# Shaping a nanobody interface against a STAS/SEC14 domain-containing protein

The starting design is a 113-residue nanobody (VHH) that sits against a helical surface of a STAS/SEC14 domain-containing protein from Pseudomonadota. Nothing here is measured: all structures and effects on binding are model predictions.

Target sequence, possibly a single domain: MPAEILYRKDPEGLVFIYTGDVIGADIIGVNDKIADQKDCTYQISDFSRANSIKITPKELHRIAIQDCSIPEQYKLEKMAIIGNKAKYARLVDLYYTFAEIWVGKQRQYETRTFDTIEEANEWIGLK

Starting nanobody: QVQLQESGGGLVQAGGSLRLSCAASGNDDDLDMLGWYRQAPGKEREFVAAIDTDGLTNYADSVKGRFTISRDNAKNTVYLQMNSLKPEDTAVYYCASIVILYWGQGTQVTVSS

Modelled complex:
């Protein structure tokens, strides 16, 4: 299912809300459709309402490349991923491994995973 | 059950070349992305190179231009061609299934000055 995209202000940020049965193409497609993300200081990808998450290794590799290819001049500082950490621990480990492989240069933003939106908001510094 | 068998390590003079091989077997999804890591004495294991079934590659900055990874999908065999070797390249080299975070036994590469 395609994600709902919410654009927030003060500070500027993007929130992607996934529901239903999520596949890798849904995530890849969201990243292709983002217009002006240059000024966003954070992104939140919220999978807590998804019924299932099924991402192939090739799709996950593509997602990691998209995330690691965000231009240096963008203002992104923090990327939060929200979902059941225990259930998807292996998928998360693989994502970080792919992201690390592509770190031939320092990433300009930090990525973390959380079980709840409240935890993510606290880390980002939102109220 | 992934099995990874490295070969081709050895002793070589600085400036020389070696070619490592890794015969992989297992589930196709588990072998989708294969690569090489290395561990020098007293250091943590570090990424060297990776290749997927479509031939997309990536390299650590320290080896770019000197090392080339390739694979034969029919044999599930991965190769690391190491040229212009430096003493700093001395390490145990591990073949890896990156998808399942599994490493083989490793093969020693020693580069003397």
């Amino acid at each position: 299912m395609p994600a709902e995209i919410l654009y927030r202000k003060d500070p500027e940020g993007l929130v992607f809300i996934y529901t239903g049965d999520v596949i890798g193409a849904d995530i890849i497609g969201v990243n292709d459709k983002i217009a002006d993300q240059k000024d966003c200081t954070y992104q939140i990808s919220d999978f807590s309402r998804a019924n299932s998450i099924k991402i192939t290794p090739k799709e996950l590799h593509r997602i990691a490349i998209q995330d690691c290819s965000i231009p240096e001049q963008y203002k992104l500082e923090k990327m939060a991923i929200i979902g059941n950490k225990a259930k998807y621990a292996r998928l998360v480990d693989l994502y970080y491994t792919f992201a690390e492989i592509w770190v031939g240069k320092q990433r300009q933003y930090e990525t973390r995973t959380f079980d709840t939106i409240e935890e993510a908001n606290e880390w980002i510094g939102l109220k | 059950q992934v099995q990874l068998q490295e070969s081709g390590g050895g002793l070589v003079q600085a400036g020389g070349s070696l070619r490592l091989s890794c015969a992989a077997s297992g589930n196709d999804d588990d072998l989708d992305m294969l690569g090489w890591y290395r561990q020098a004495p007293g250091k943590e294991r570090e990424f060297v190179a990776a290749i997927d079934t479509d031939g997309l590659t990536n390299y650590a900055d320290s080896v770019k231009g000197r090392f080339t990874i390739s694979r034969d999908n029919a044999k599930n065999t991965v190769y690391l061609q190491m040229n212009s070797l430096k003493p700093e390249d001395t390490a145990v080299y591990y073949c890896a299934s990156i998808v399942i975070l599994y490493w083989g036994q490793g093969t020693q590469v020693t580069v003397s000055s």

Residues are numbered sequentially along each chain, not by an antibody scheme. In CDR1, the binder's Asp32 rests against target Lys58, and Met33 against target His61 and Phe98. In CDR2, Thr53 hydrogen-bonds to target Lys58, Asp54 forms a salt bridge with it, and Leu56 and Asn58 lie against target Trp102. CDR3 meets target Pro57, Thr97, Phe98 and Ile101, and framework Phe47 also leans on that isoleucine.

Each candidate edits the current lead, initially this design, and is compared with it.

## Candidate 1: positions 56 and 98

Changing leucine 56 to valine and isoleucine 98 to proline impairs predicted binding. In the lead, Leu56 covers target His61 and Trp102, while Ile98 meets target Phe98 and Ile101. Valine shortens the reach and proline constrains the CDR3 backbone. Either might matter, but the candidate cannot be placed reliably on the target.

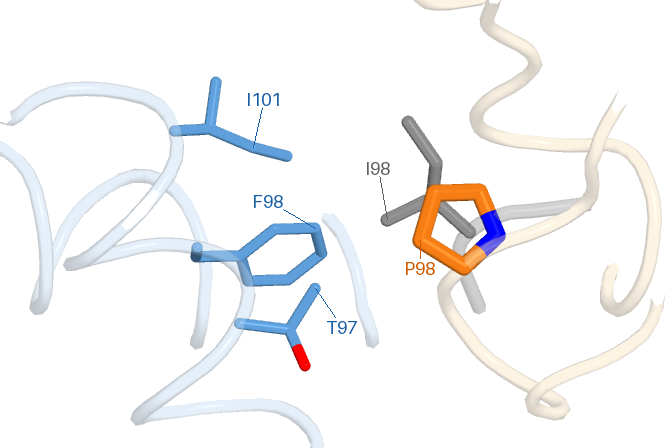
Isoleucine 98 to proline, overlaid on the earlier pose near target Thr97, Phe98 and Ile101, with the old side chain gray, the new one orange and target residues blue. Here and below, any dashes link polar atoms that lie close in one sampled model; the text counts only contacts that most of the models share.

## Candidate 2: position 52

For predicted binding, aspartate 52 to glutamate is harmful. This CDR2 aspartate only grazes target His61, and glutamate keeps the charge while adding a methylene. The resulting pose is uncertain, and so light a contact does not explain the loss.

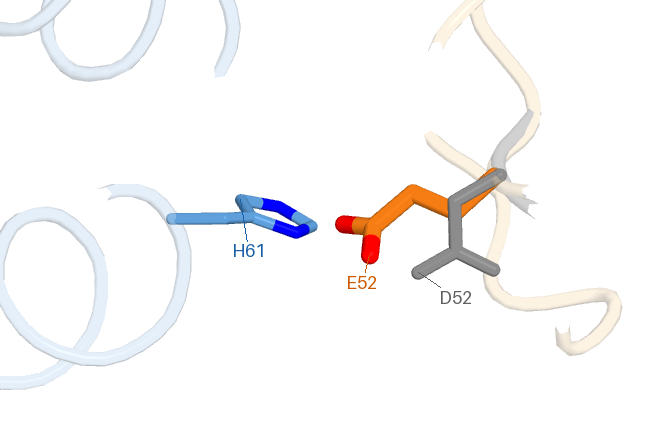
Aspartate 52 to glutamate, overlaid on the earlier pose beside target His61.

## Candidate 3: positions 56 and 101

With leucine 56 to serine and leucine 101 to tyrosine, the binder's modelled interaction is weaker than the current lead's. Serine withdraws nonpolar surface from target His61 and Trp102, while tyrosine puts a large ring where leucine met target Thr97. No dependable pose emerges, and the effects cannot be separated.

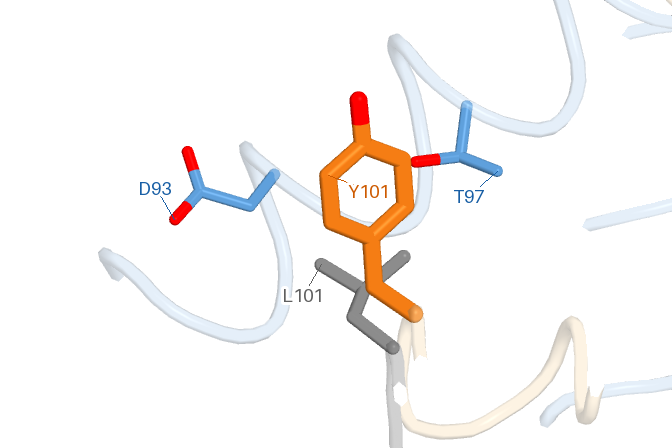
Leucine 101 to tyrosine, near target Asp93 and Thr97.

## Candidate 4: positions 32 and 101

Changing aspartate 32 to tyrosine and leucine 101 to glycine greatly improves predicted binding. Asp32 touched only target Lys58. Tyr32 spreads across target Pro57, Lys58, His61 and Phe98, and hydrogen-bonds to the histidine. An aromatic ring with a hydroxyl plausibly suits this mix of rings and polar groups.

Gly101, meanwhile, gives up the contact with target Thr97. The tyrosine offers the more visible explanation, but neither edit is tested alone. Both pass into the new lead.

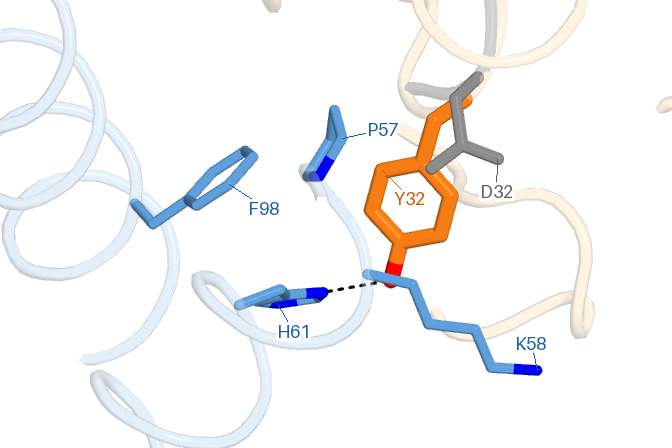
Aspartate 32 to tyrosine, with target Pro57, Lys58, His61 and Phe98.

## Candidate 5: positions 50 and 99

For predicted binding, alanine 50 to glutamate with valine 99 to leucine is very harmful. Ala50 brushes target Ile101, so glutamate may force a charge against a nonpolar surface. Leucine enlarges the CDR3 side chain resting on target Pro57. The pose is too uncertain to show which change matters.

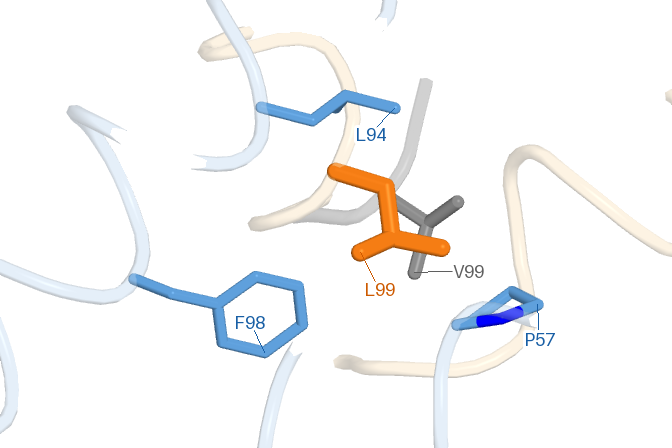
Valine 99 to leucine, near target Pro57, Leu94 and Phe98.

## Candidate 6: positions 29 and 98

Carrying aspartate 29 to phenylalanine and isoleucine 98 to leucine, the binder is predicted to bind more weakly than the current lead. Phe29 keeps the aspartate's contact with target Pro57. Leu98 keeps target Ile101 and adds Thr97, while the binder's Leu56 regains target His61. These added contacts do not account for the decline.

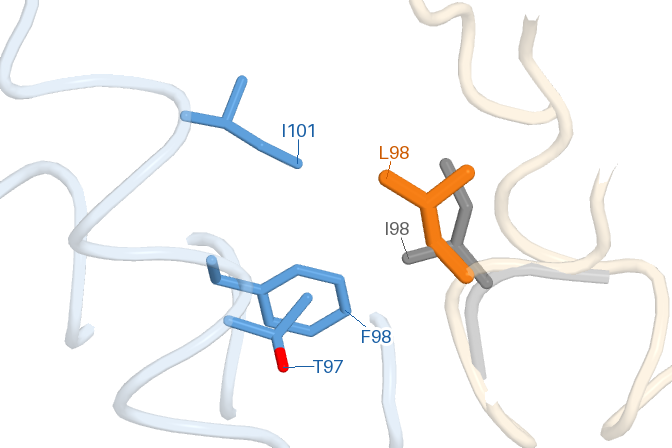
Isoleucine 98 to leucine, with target Thr97, Phe98 and Ile101.

## Candidate 7: positions 54 and 99

Changing aspartate 54 to threonine and valine 99 to leucine severely impairs predicted binding. Neutral threonine cannot keep the salt bridge to target Lys58, and the model finds no convincing placement. Losing the charge pair is a plausible cause, but the leucine beside target Pro57 also appears in candidate 5 and could be responsible.

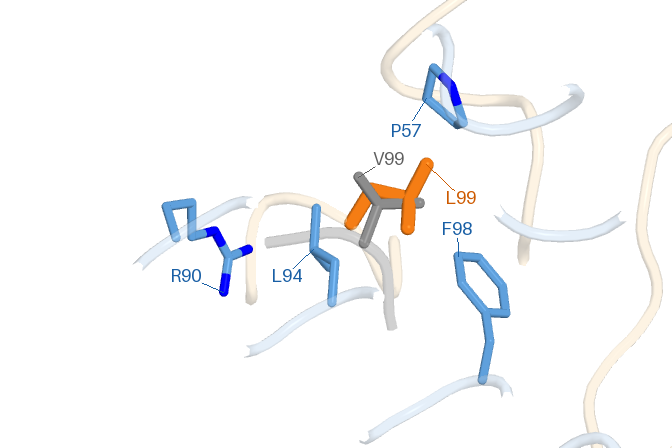
Valine 99 to leucine, amid target Pro57, Arg90, Leu94 and Phe98.

## Candidate 8: position 58

For predicted binding, asparagine 58 to serine is beneficial. Both residues hydrogen-bond to the backbone of target Ile101 and lie against Ile101 and Trp102. The smaller serine may make that bond with less crowding, though the unchanged contacts cannot confirm this. Ser58 joins the current lead.

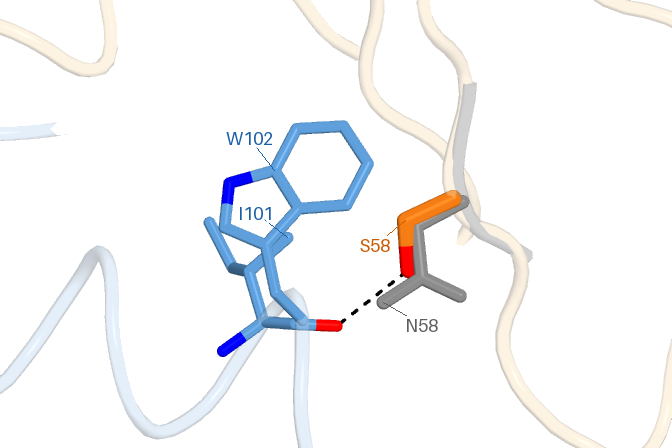
Asparagine 58 to serine, beside target Ile101 and Trp102.

## Candidate 9: position 29

With aspartate 29 to glutamate, the modelled interaction roughly matches the current lead's. Both acids touch target Pro57 from CDR1, so the extra length appears to offer nothing. Asp29 stays.

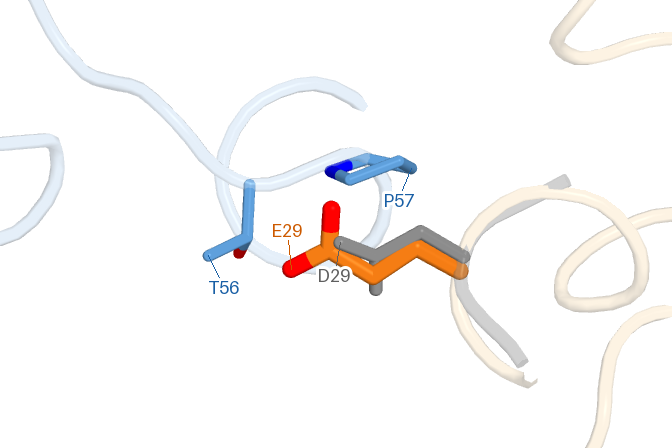
Aspartate 29 to glutamate, near target Thr56 and Pro57.

## Candidate 10: positions 58 and 100

Changing serine 58 to glutamate and isoleucine 100 to threonine hardly moves predicted binding. Glu58 still lies against target Ile101 and Trp102 but loses the backbone hydrogen bond. Thr100 drops the isoleucine's faint contact with target Arg90. The hydrogen bond seems dispensable, unless the edits offset each other. Neither is kept.

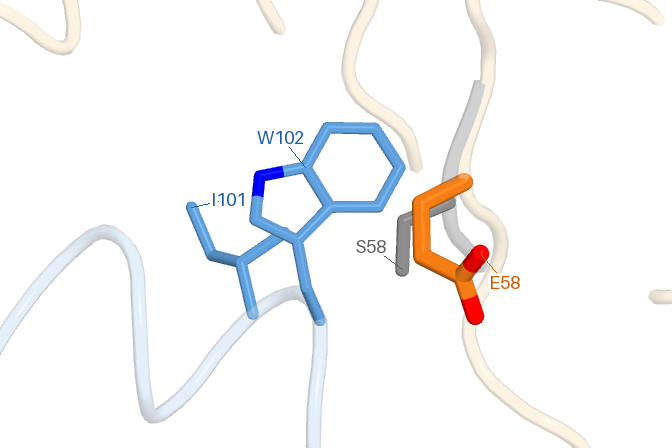
Serine 58 to glutamate, beside target Ile101 and Trp102.

## Candidate 11: position 57

For predicted binding, threonine 57 to asparagine is essentially inconsequential. Either polar side chain only skims target Trp102, which suggests that this CDR2 position lies at the rim of the interface. Thr57 stays.

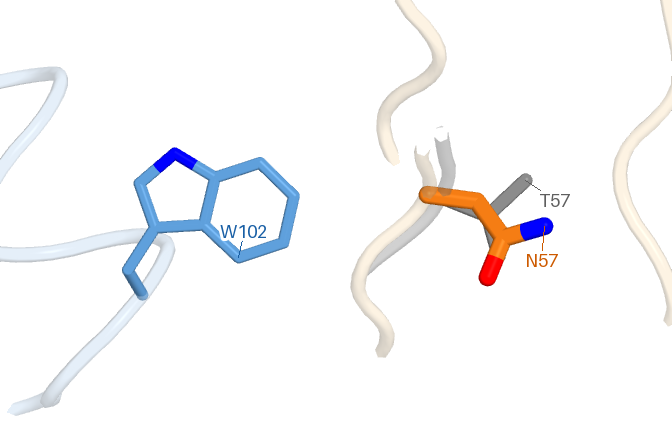
Threonine 57 to asparagine, near target Trp102.

## Candidate 12: position 56

Carrying leucine 56 to methionine, the binder is predicted to bind about as well as the current lead. The flexible methionine preserves nonpolar contact with target Trp102 and extends to target Ile65. That reach brings no clear gain, and Leu56 stays.

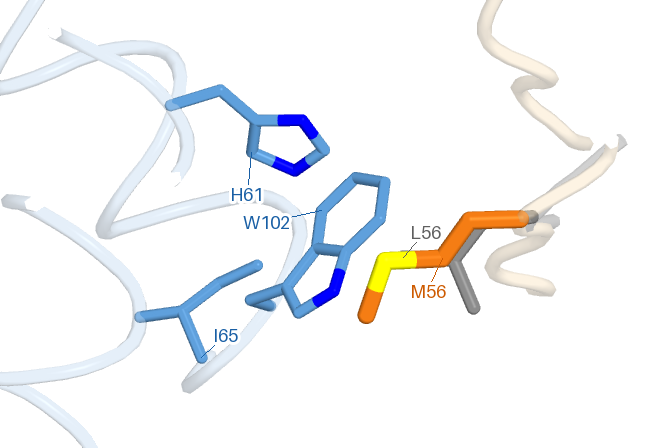
Leucine 56 to methionine, with target His61, Ile65 and Trp102.

## Candidate 13: position 99

Changing valine 99 to tryptophan impairs predicted binding. Valine touches only target Pro57, whereas tryptophan also reaches target Thr56, Leu60, Leu94 and Phe98, and its backbone hydrogen-bonds to target Arg90. Elsewhere, the binder's Asp52 gains target Trp102 while Met33 loses target His61. The bulky ring may shift the binder at the expense of its existing fit, so more contact need not mean a better design.

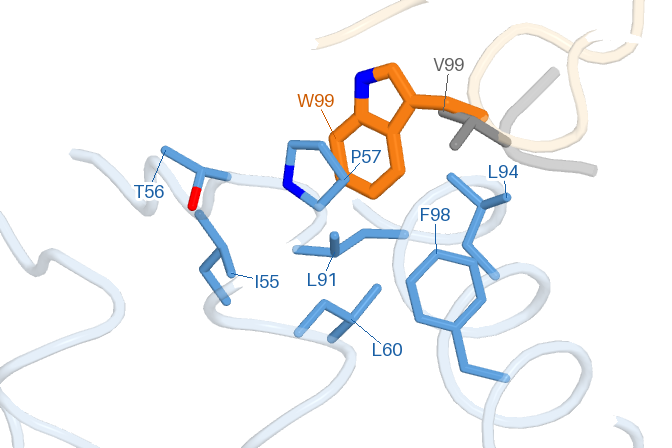
Valine 99 to tryptophan, among target residues including Thr56, Pro57, Leu60, Leu94 and Phe98.

## Candidate 14: positions 52 and 100

For predicted binding, aspartate 52 to tyrosine with isoleucine 100 to valine is very harmful. Asp52 now rests against target His61, where a tyrosine ring may not fit. Valine trims a side chain that scarcely reaches target Arg90. Tyrosine is the more drastic change, but without a trustworthy pose the cause remains open.

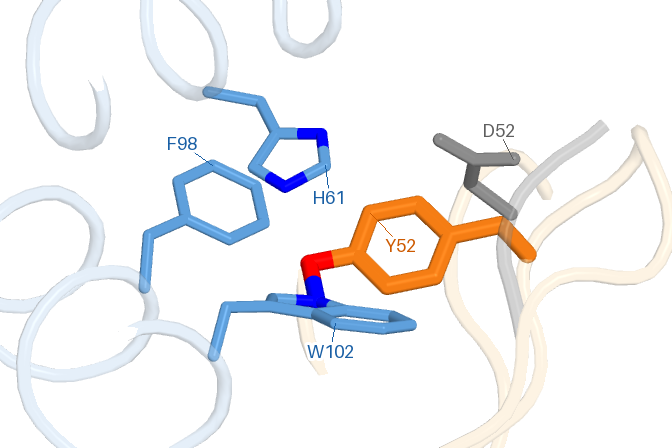
Aspartate 52 to tyrosine, near target His61, Phe98 and Trp102.

## Candidate 15: positions 58 and 99

With serine 58 to isoleucine and valine 99 to tyrosine, the modelled interaction is far weaker than the current lead's. Isoleucine puts a branched side chain with no hydroxyl beside target Ile101 and Trp102, and tyrosine again adds bulk at target Pro57. The binder's placement becomes uncertain. Crowding at either site could be the reason.

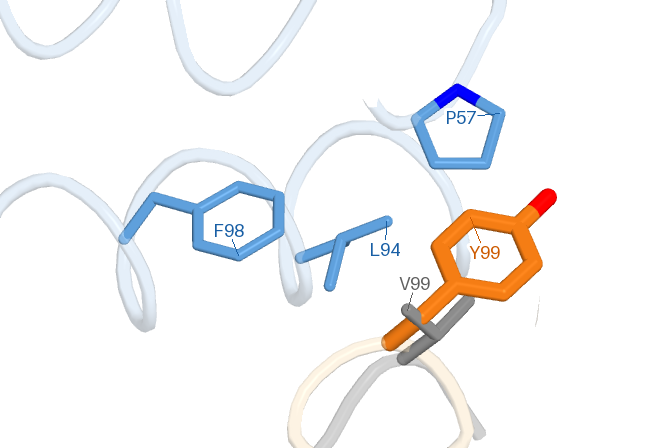
Valine 99 to tyrosine, near target Pro57, Leu94 and Phe98.

## Candidate 16: positions 32 and 56

Changing tyrosine 32 to histidine and leucine 56 to isoleucine severely impairs predicted binding. His32 retains only target Lys58, losing Pro57, Phe98 and both the packing and the hydrogen bond with His61. Ile56 still meets target Trp102. The contacts point toward the lost tyrosine, although the isoleucine may contribute.

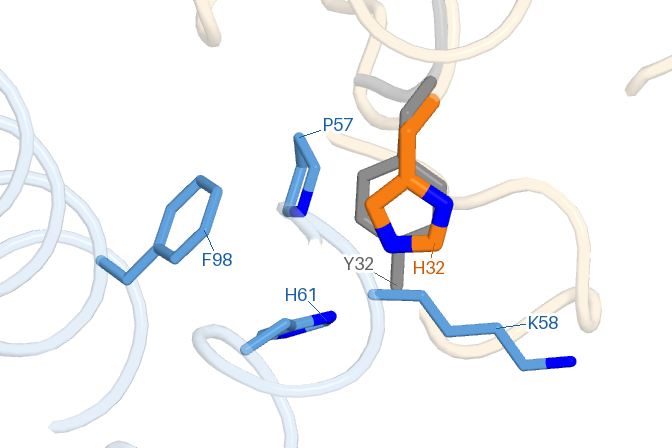
Tyrosine 32 to histidine, with target Pro57, Lys58, His61 and Phe98.

## Candidate 17: positions 33 and 52

For predicted binding, methionine 33 to tyrosine with aspartate 52 to glutamate is beneficial. Tyr33 keeps target His61 and Phe98 and extends to Ile101, plausibly covering this largely nonpolar patch more fully. Glu52 touches target His61 more lightly than aspartate did, and the binder's Ser58 loses its hydrogen bond and packing with target Ile101.

Glu52 alone was unfavorable in candidate 2, but in a different background, so its share here is unknown. Both edits are kept.

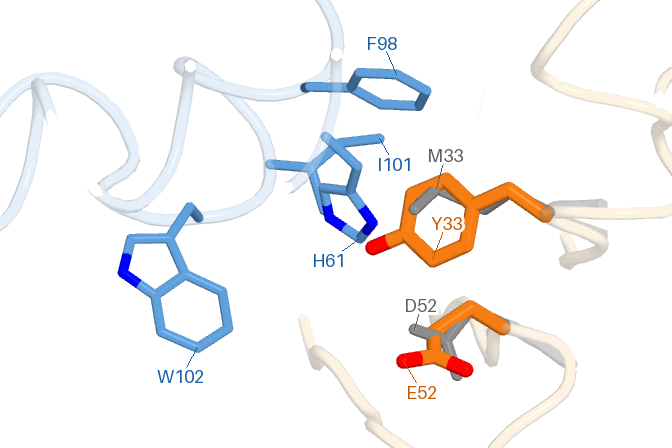
Methionine 33 to tyrosine and aspartate 52 to glutamate, with target His61, Phe98, Ile101 and Trp102.

## The final design

Candidate 17 is the best design overall, with a confidently modelled interface and far better predicted binding than the start. It carries Tyr32, Tyr33, Glu52, Ser58 and Gly101.

Final nanobody: QVQLQESGGGLVQAGGSLRLSCAASGNDDDLYYLGWYRQAPGKEREFVAAIETDGLTSYADSVKGRFTISRDNAKNTVYLQMNSLKPEDTAVYYCASIVIGYWGQGTQVTVSS

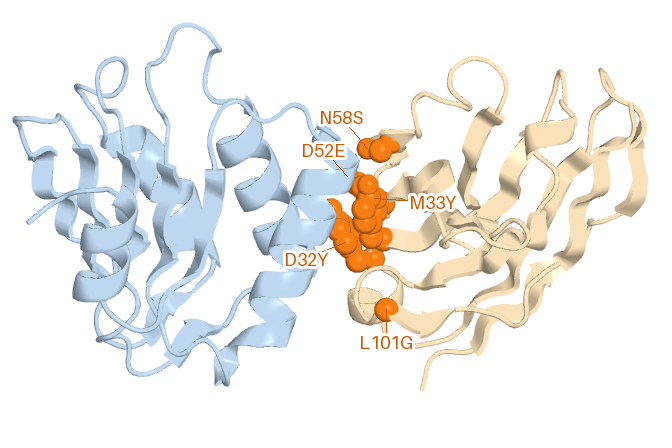
The final complex, with the target pale blue, the binder pale orange and side chains that differ from the start as orange spheres.

## What this target wants from a binder

The predictions favor tyrosines at binder positions 32 and 33, together covering target Pro57, Lys58, His61, Phe98 and Ile101, with Tyr32 hydrogen-bonding to the histidine. Each arrived with a second edit, so their individual worth is inferred.

Around them, the favored design keeps acidic Asp54 opposite target Lys58, Asp29 beside target Pro57, and nonpolar Phe47 and Ile98 against target Ile101. Leucine or methionine serves at position 56, against target Trp102. Serine is preferred to asparagine at 58, though its hydrogen bond does not persist, and position 101 can do without a side chain.

The predictions argue against enlarging Val99: every larger residue tried fares worse, although only tryptophan is tested alone. They also counsel caution, on the evidence of paired edits, about shortening Leu56, removing the charge at 54, placing a charge at 50 or putting a ring at 52.